Scientist: How does a small helical binder grip a surface where exposed strand backbone lies among greasy side chains and charges? That is the problem posed by this site on a putative pre-16S rRNA nuclease from Pseudomonadota.

The target sequence is MKLVMPETFLAFDFGTKYIGIAVGQAITQTATPLITLKARQGIPQWDQVQKIITEWEPHGLVVGLALQPDGSDSATSLKARQFGDSLRKRFKLPVHFVEERLTSVAASHILKQQHHYSKDTDSDAMAAAIILESFLNRTKEFSLHATPQSTV

The starting binder, a 63-residue minibinder with two helices, is MLSVKERLRMAHRIAMEEVWQYARKHGKDNEEFQRLAWRIRRRINKIFAYLFQLEEELEELKQ

Structure prediction before any mutation:
């Protein structure tokens, strides 16, 4: 049986000590946690990121931005942009940035539905999944209209 | 009201999360175990992508 190759994405919930990662695909508009990596001042072990990218062969990468309420960058979101630039340069894949403003509400809702998972166990990877589902919902709408992706 | 598509999304999410949690619980610190669990989840992704393609075809036939 031949399958049309679905677009797979990885999303990163960037932090200076931990980076949560999730995987999803555009056609199903689903995303689920993958792993949390340790980071030192926002720098992960890049060989571990390479292993994930090799395994999942994503079509694109998504990085969350923790913007301030007025939409300006925070100290963390500036470092997240640097992390995204490193991803693009190292792996030659498109990188999309997504505002995280609504993810905390969605994360709380998902955690209430999952009685076996503590918030402390892998909340970073779960937050990455929420970021990715937000992105995939927007991308699916654009694909239906054949609208070009954002150039940024 | 849940459409067939929404029910498939729920099933897909559950299947992916169950394998993820199983690997976290039983495969901690075992790289080979974790990679096999990732391979299982890749297959789940392919299966559900195919199911979504078929569901979209069913929706088109309703017209």
């Amino acid at each position: 049986m031949k399958l049309v190759m679905p677009e797979t994405f990885l999303a990163f919930d960037f932090g200076t000590k931990y980076i949560g990662i999730a995987v999803g695909q555009a056609i199903t508009q689903t995303a689920t946690p993958l792993i949390t990596l340790k980071a030192r001042q926002g720098i992960p072990q890049w060989d571990q990121v390479q292993k994930i990218i090799t395994e999942w062969e994503p079509h694109g990468l998504v990085v969350g931005l923790a913007l301030q309420p007025d939409g300006s960058d925070s100290a963390t979101s500036l470092k997240a942009r640097q992390f995204g630039d490193s991803l693009r340069k190292r792996f030659k894949l498109p990188v999309h940035f997504v505002e995280e403003r609504l993810t905390s509400v969605a994360a709380s809702h998902i955690l209430k539905q999952q009685h076996h998972y503590s918030k402390d166990t892998d909340s970073d990877a779960m937050a990455a999944a929420i970021i990715l589902e937000s992105f995939l919902n927007r991308t699916k709408e654009f694909s239906l209209h054949a609208t070009p992706q954002s150039t940024v | 009201m849940l459409s067939v598509k929404e029910r498939l999304r729920m099933a897909h999410r559950i299947a992916m999360e169950e394998v993820w949690q199983y690997a976290r619980k039983h495969g901690k610190d075992n790289e080979e175990f974790q990679r096999l669990a990732w391979r299982i989840r890749r297959r789940i992704n392919k299966i559900f992508a195919y199911l979504f393609q078929l569901e979209e075809e069913l929706e088109e036939l309703k017209q």

Colleague: It has to cover the greasy parts while satisfying the polar groups it buries. Every structure and binding effect here is computed rather than measured. Each step makes substitutions in the parent sequence, the best binder so far.

Scientist: Should I expect I14Q, in the first helix, to leave binding intact or change it?

Colleague: Change it, for the better, by prediction. Neither side chain touches the target steadily, so the contacts don't explain the gain. Q14 joins the parent sequence.

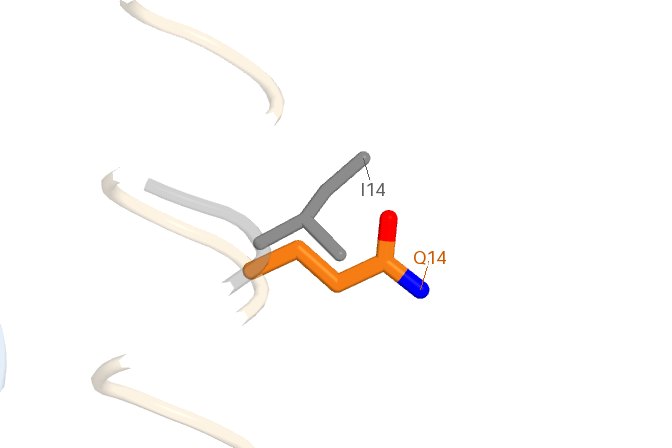
I14Q, with no target residue near enough to draw; close-ups show old side chains in gray, new ones in orange and target residues in blue. Only one of the repeated predictions is pictured each time, with dashes for its possible hydrogen bonds; only those that persist from model to model count as bonds in the text.

Scientist: Do H12N, R35F and Q63I together do anything to binding?

Colleague: Yes, they are predicted to weaken it. In the first helix, H12 packs against target Q25 and T28 and hydrogen-bonds to T28 and T30, whereas N12 keeps only the T30 bond. In the second helix, F35 gives up a salt bridge to target E55. Position 63 makes no lasting contact. Either loss could matter.

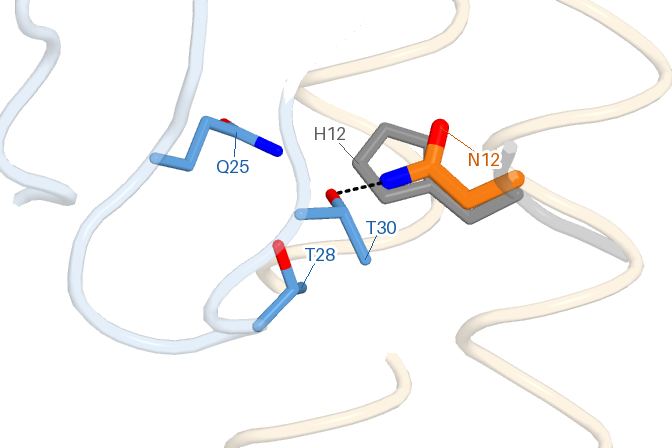
H12N beside target Q25, T28 and T30.

Scientist: Give a verdict on R9D: tighter, looser or the same?

Colleague: Much looser, as modelled. R9 reaches from the first helix to hydrogen-bond with the target's T28 backbone and Q29, and lies against T30. Aspartate only grazes T30, probably because it is too short and cannot donate those bonds.

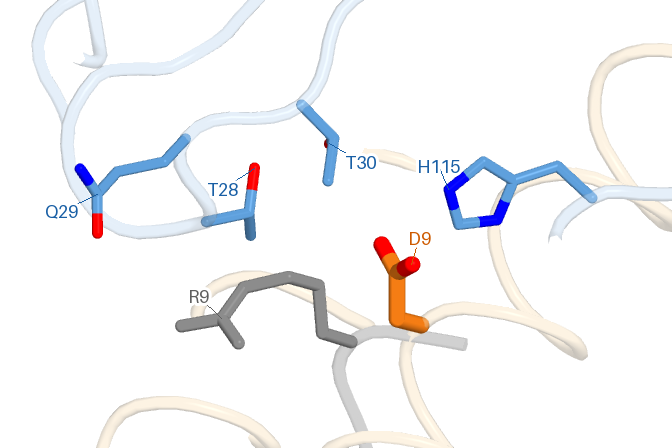
R9D with target T28, Q29, T30 and H115.

Scientist: W20Y, R35H and R39Q: keep or toss?

Colleague: Either, as predicted binding hardly moves, so the parent sequence stays. W20, in the first helix, covers target P33, L34, Y117, T121 and D122 and bonds to the L34 backbone. Tyrosine retains just the P33 and L34 packing. H35 trades the salt bridge to target E55 for a hydrogen bond, and position 39 only brushes E55 either way. In this combination, a smaller aromatic ring seems adequate.

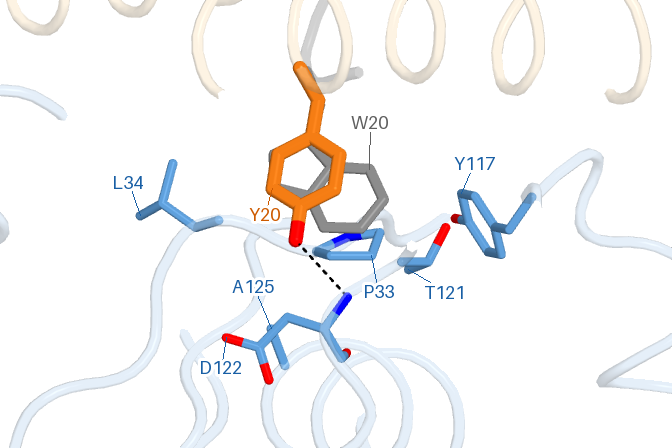
W20Y with target P33, L34, Y117, T121 and D122.

Scientist: True or false: R9N, W20F and Q21N strengthen binding.

Colleague: False; computed binding gets far weaker. N9 loses arginine's hydrogen bonds. F20 keeps most of the packing but cannot bond to target L34, while N21 gains a bond to the target's H116 backbone. Given R9D, I suspect position 9, though this step doesn't isolate it.

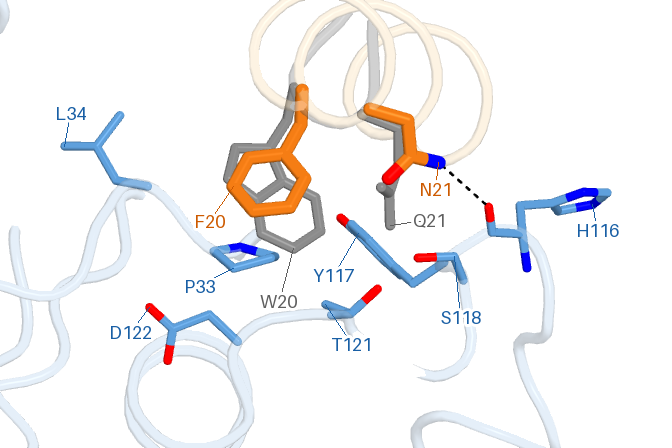
W20F and Q21N near target P33, L34, H116, Y117 and T121.

Scientist: Is H12N alone predicted to improve on the parent sequence?

Colleague: No, it is roughly equal and isn't adopted. Asparagine again keeps only the bond to target T30, so histidine's other contacts look dispensable. The earlier decline therefore probably involves R35F or Q63I.

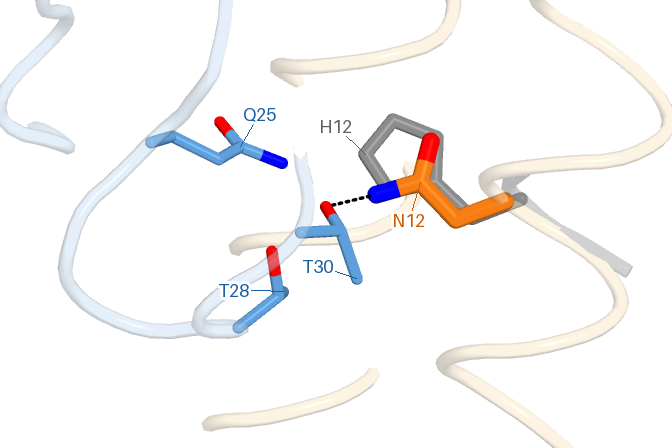
H12N alone, with target Q25, T28 and T30.

Scientist: Should I expect W20I to change binding?

Colleague: Yes, for the worse, in the prediction. Isoleucine touches target T32 and P33 but loses L34, its backbone bond, and the patch around Y117 and T121. A short branched chain apparently cannot replace a broad, flat ring.

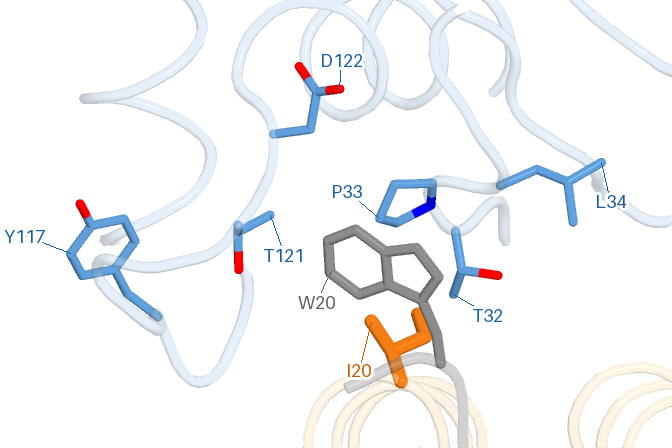
W20I with target T32, P33, L34, Y117 and T121.

Scientist: Does combining W20L, N45D and E57D do anything?

Colleague: Yes, it sharply weakens predicted binding, and no reliable pose emerges. In the parent sequence, W20 covers target P33 and L34, N45 in the second helix packs and makes a backbone hydrogen bond with target Q25, and the binder's E57 skims target K2. Losing the ring may contribute, but I can't apportion blame.

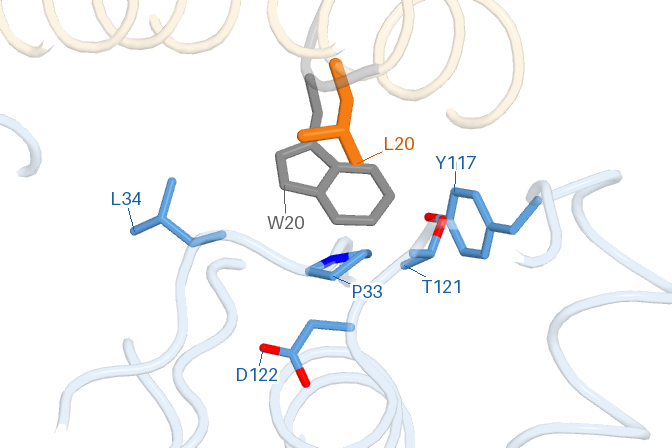
W20L with target P33, L34, Y117, T121 and D122.

Scientist: Your verdict on R13T, W38F and F52N?

Colleague: Far looser by prediction, with the binder's placement uncertain. The substitutions remove R13's salt bridge to target E133, shrink the W38 ring that sits against target L34, I52, E55 and W56, and put a polar group where F52 covers target I27 and T28. Any of these could be costly.

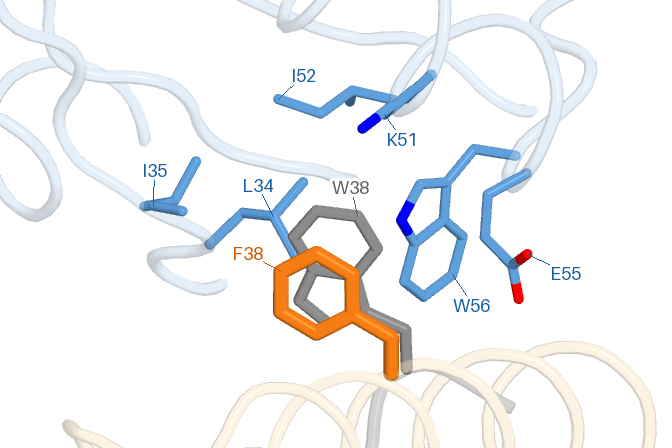
W38F with target L34, I52, E55 and W56.

Scientist: H12N, E17L and A49G: keep or toss?

Colleague: Toss; modelled binding worsens greatly and the binder shifts pose. E17, in the first helix, hydrogen-bonds to target H115 and Y117, while L17 merely grazes M126. N12 now bonds to the target's A31 backbone, and G49 loses alanine's packing on target P6. With the whole pose altered, the cause is unclear.

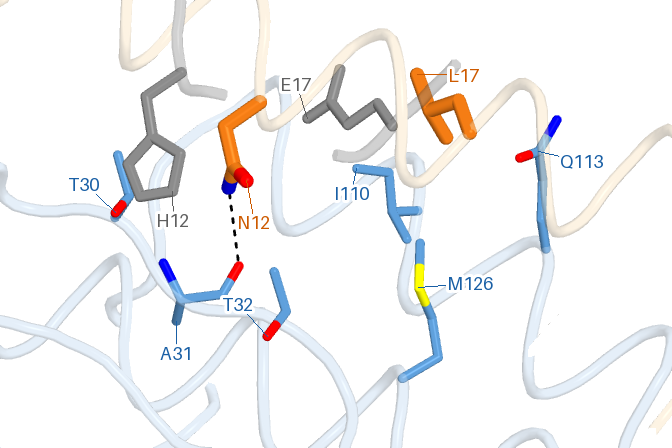
H12N and E17L near target T30, A31, T32 and M126, with the old binder laid onto the new pose.

Scientist: True or false: H12N, A49G and E57K strengthen binding.

Colleague: True, predicted binding improves, and all three enter the parent sequence. N12 now hydrogen-bonds to target Q25, T28 and T30. G49 makes only glancing contact, but binder Y50 gains packing on target P6, K46 on M5, and K57 on M1. The second helix may settle better against the target's N-terminal segment, though no single substitution can take the credit.

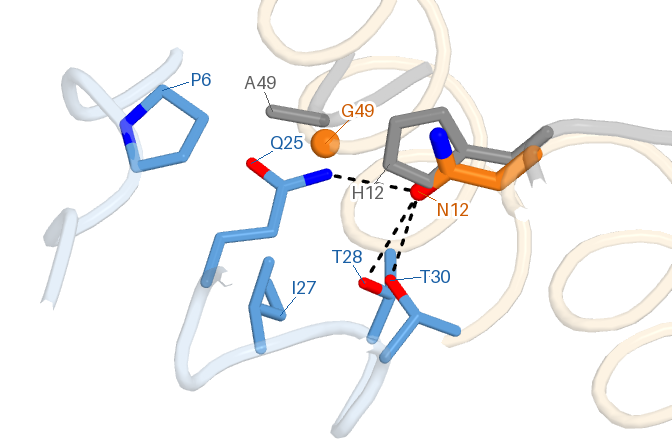
H12N and A49G with target P6, Q25, I27, T28 and T30.

Scientist: Are R41F, F52H and Q53M a predicted improvement?

Colleague: No, a large step backward, with no trustworthy pose. In the parent's second helix, R41 hydrogen-bonds to target T32 and the P33 backbone while lying against W56. Q53 bonds to the target's V4 backbone, and F52 covers I27. Phenylalanine and methionine side chains cannot donate those bonds, and histidine makes a more polar cover, so several causes are plausible.

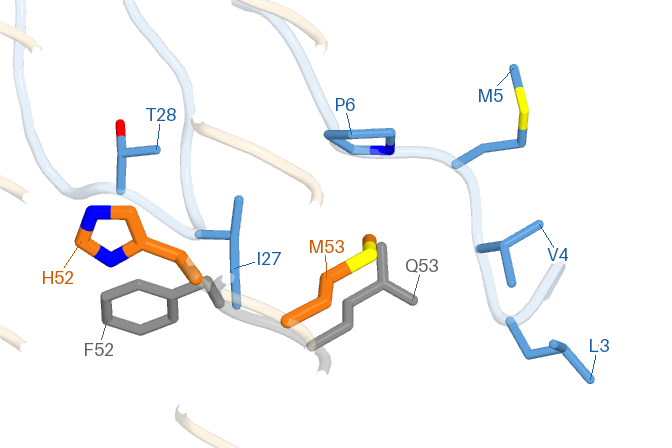
Q53M and F52H with target L3, V4, P6, I27 and T28.

Scientist: Should I expect R24A, R42S and Y50F to leave binding intact?

Colleague: No, expect it to worsen. S42 still touches target W56 but loses arginine's salt bridges to target E55 and E57 and its bond to the E55 backbone. A24 gives up only faint contacts, and F50 still packs against target L3 and P6. That makes R42S my suspect, though N12 also loses bonds.

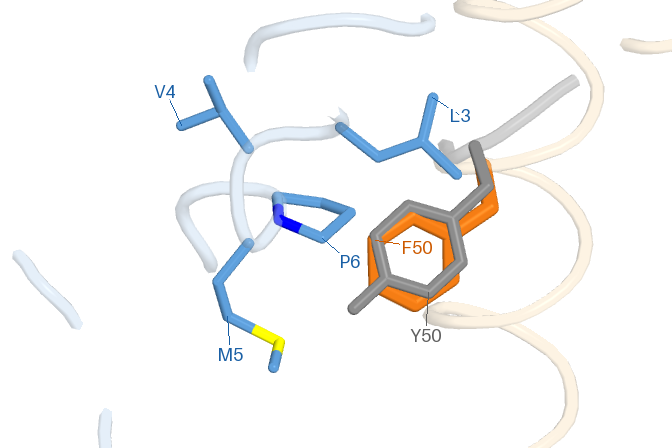
Y50F with target L3, V4, M5 and P6.

Scientist: Do R9K, W20R and N45L do anything to binding?

Colleague: Yes, they weaken it in the model. K9 rests on target T30 without arginine's hydrogen bonds, so positive charge alone seems insufficient. R20 touches only target P33. L45 keeps the backbone bond to target Q25 and adds packing on W56, so the losses at 9 and 20 are likelier causes.

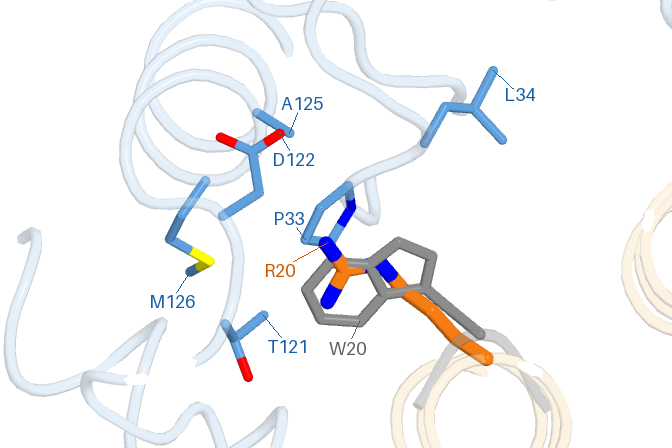
W20R with target P33, L34, T121 and D122.

Scientist: Tighter, looser or the same for W38Y?

Colleague: Looser, by prediction. Tyrosine still meets target L34, E55 and W56 but no longer reaches I52. Tryptophan's larger ring probably fills this hydrophobic hollow better.

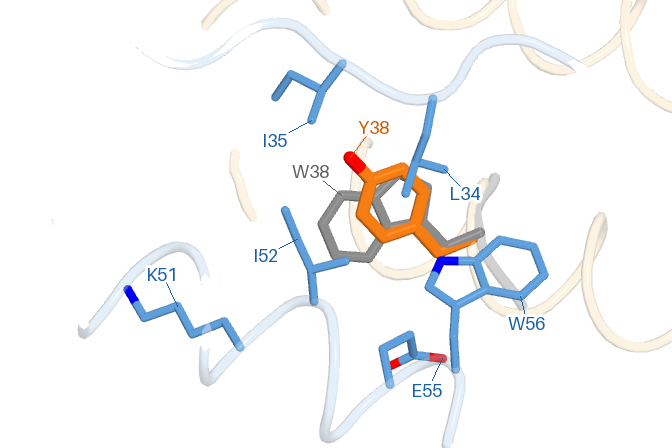
W38Y with target L34, I52, E55 and W56.

Scientist: L2M, E17L and K46L: keep or toss?

Colleague: Keep all three; computed binding improves. L17 adds target P33 to the T32 packing that glutamate provides, and L46 packs against target P6 where lysine meets M5. Position 2 has no steady contact. Binder R35 and R39 also gain salt bridges to target E55. Leucine plausibly suits these proline surfaces, but E17L also appears in the step that shifts the pose, so context seems to matter.

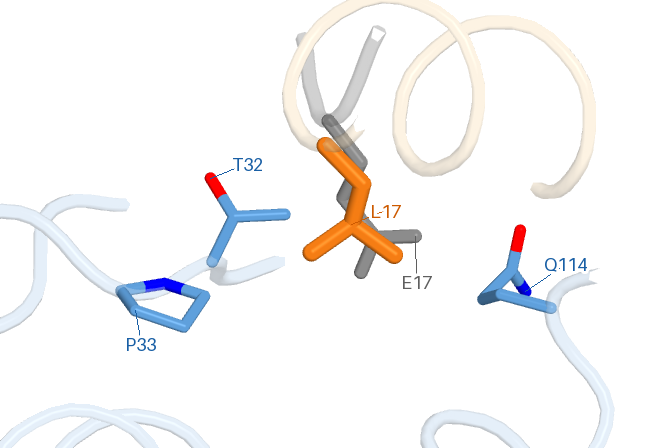
E17L with target T32, P33 and Q114.

Scientist: True or false: R9L, R24I and R41Y strengthen binding.

Colleague: False; predicted binding is far weaker, and no dependable pose is found. In the parent sequence, these arginines hydrogen-bond to target backbone: R9 at T28, R24 at D120 and R41 at P33. Leucine and isoleucine side chains cannot do that, and tyrosine may have the wrong geometry. Their separate effects are unresolved.

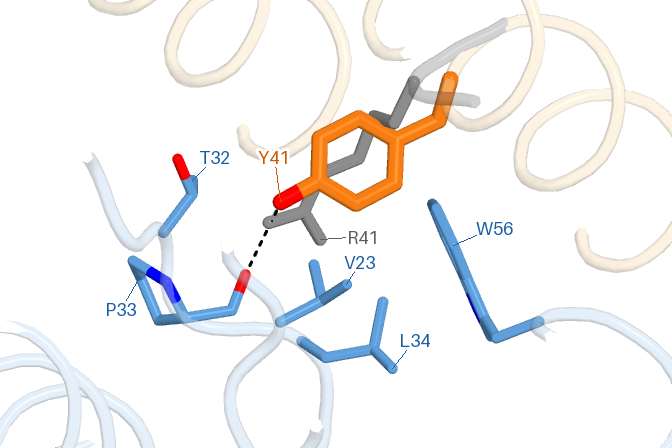
R41Y with target V23, T32, P33, L34 and W56.

Scientist: Which design comes out best overall?

Colleague: The one carrying L2M, H12N, I14Q, E17L, K46L, A49G and E57K. It is predicted to bind far better than the starting binder, with a confidently modelled interface.

Its sequence is MMSVKERLRMANRQAMLEVWQYARKHGKDNEEFQRLAWRIRRRINLIFGYLFQLEEKLEELKQ

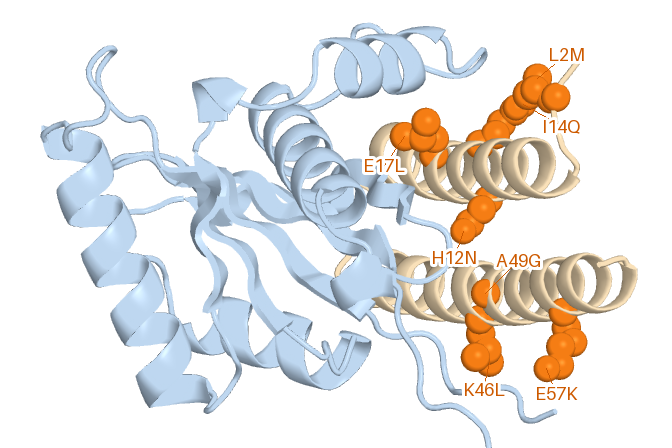
The final complex, with the target pale blue, the binder pale orange and side chains that differ from the start as orange spheres.

Scientist: So what does this target want from a binder?

Colleague: The predictions favor arginine at binder position 9, bonding to target T28 and Q29, and tryptophan at 38, against target L34, I52 and W56. Position 20 suits a broad aromatic ring over target P33 and L34, with tyrosine tolerated in one combination. Asparagine or histidine at 12 supplies hydrogen bonds around target T30.

With less certainty, because they change only in groups, the predictions favor R41 and Q53 for bonding to target backbone, R13 and R42 for pairing with target glutamates, and L17, L46 and F52 for covering target P33, P6 and I27. They argue against shortening R9, shrinking W38, putting a nonaromatic residue at 20, or swapping side chains that bond to target backbone for purely greasy ones.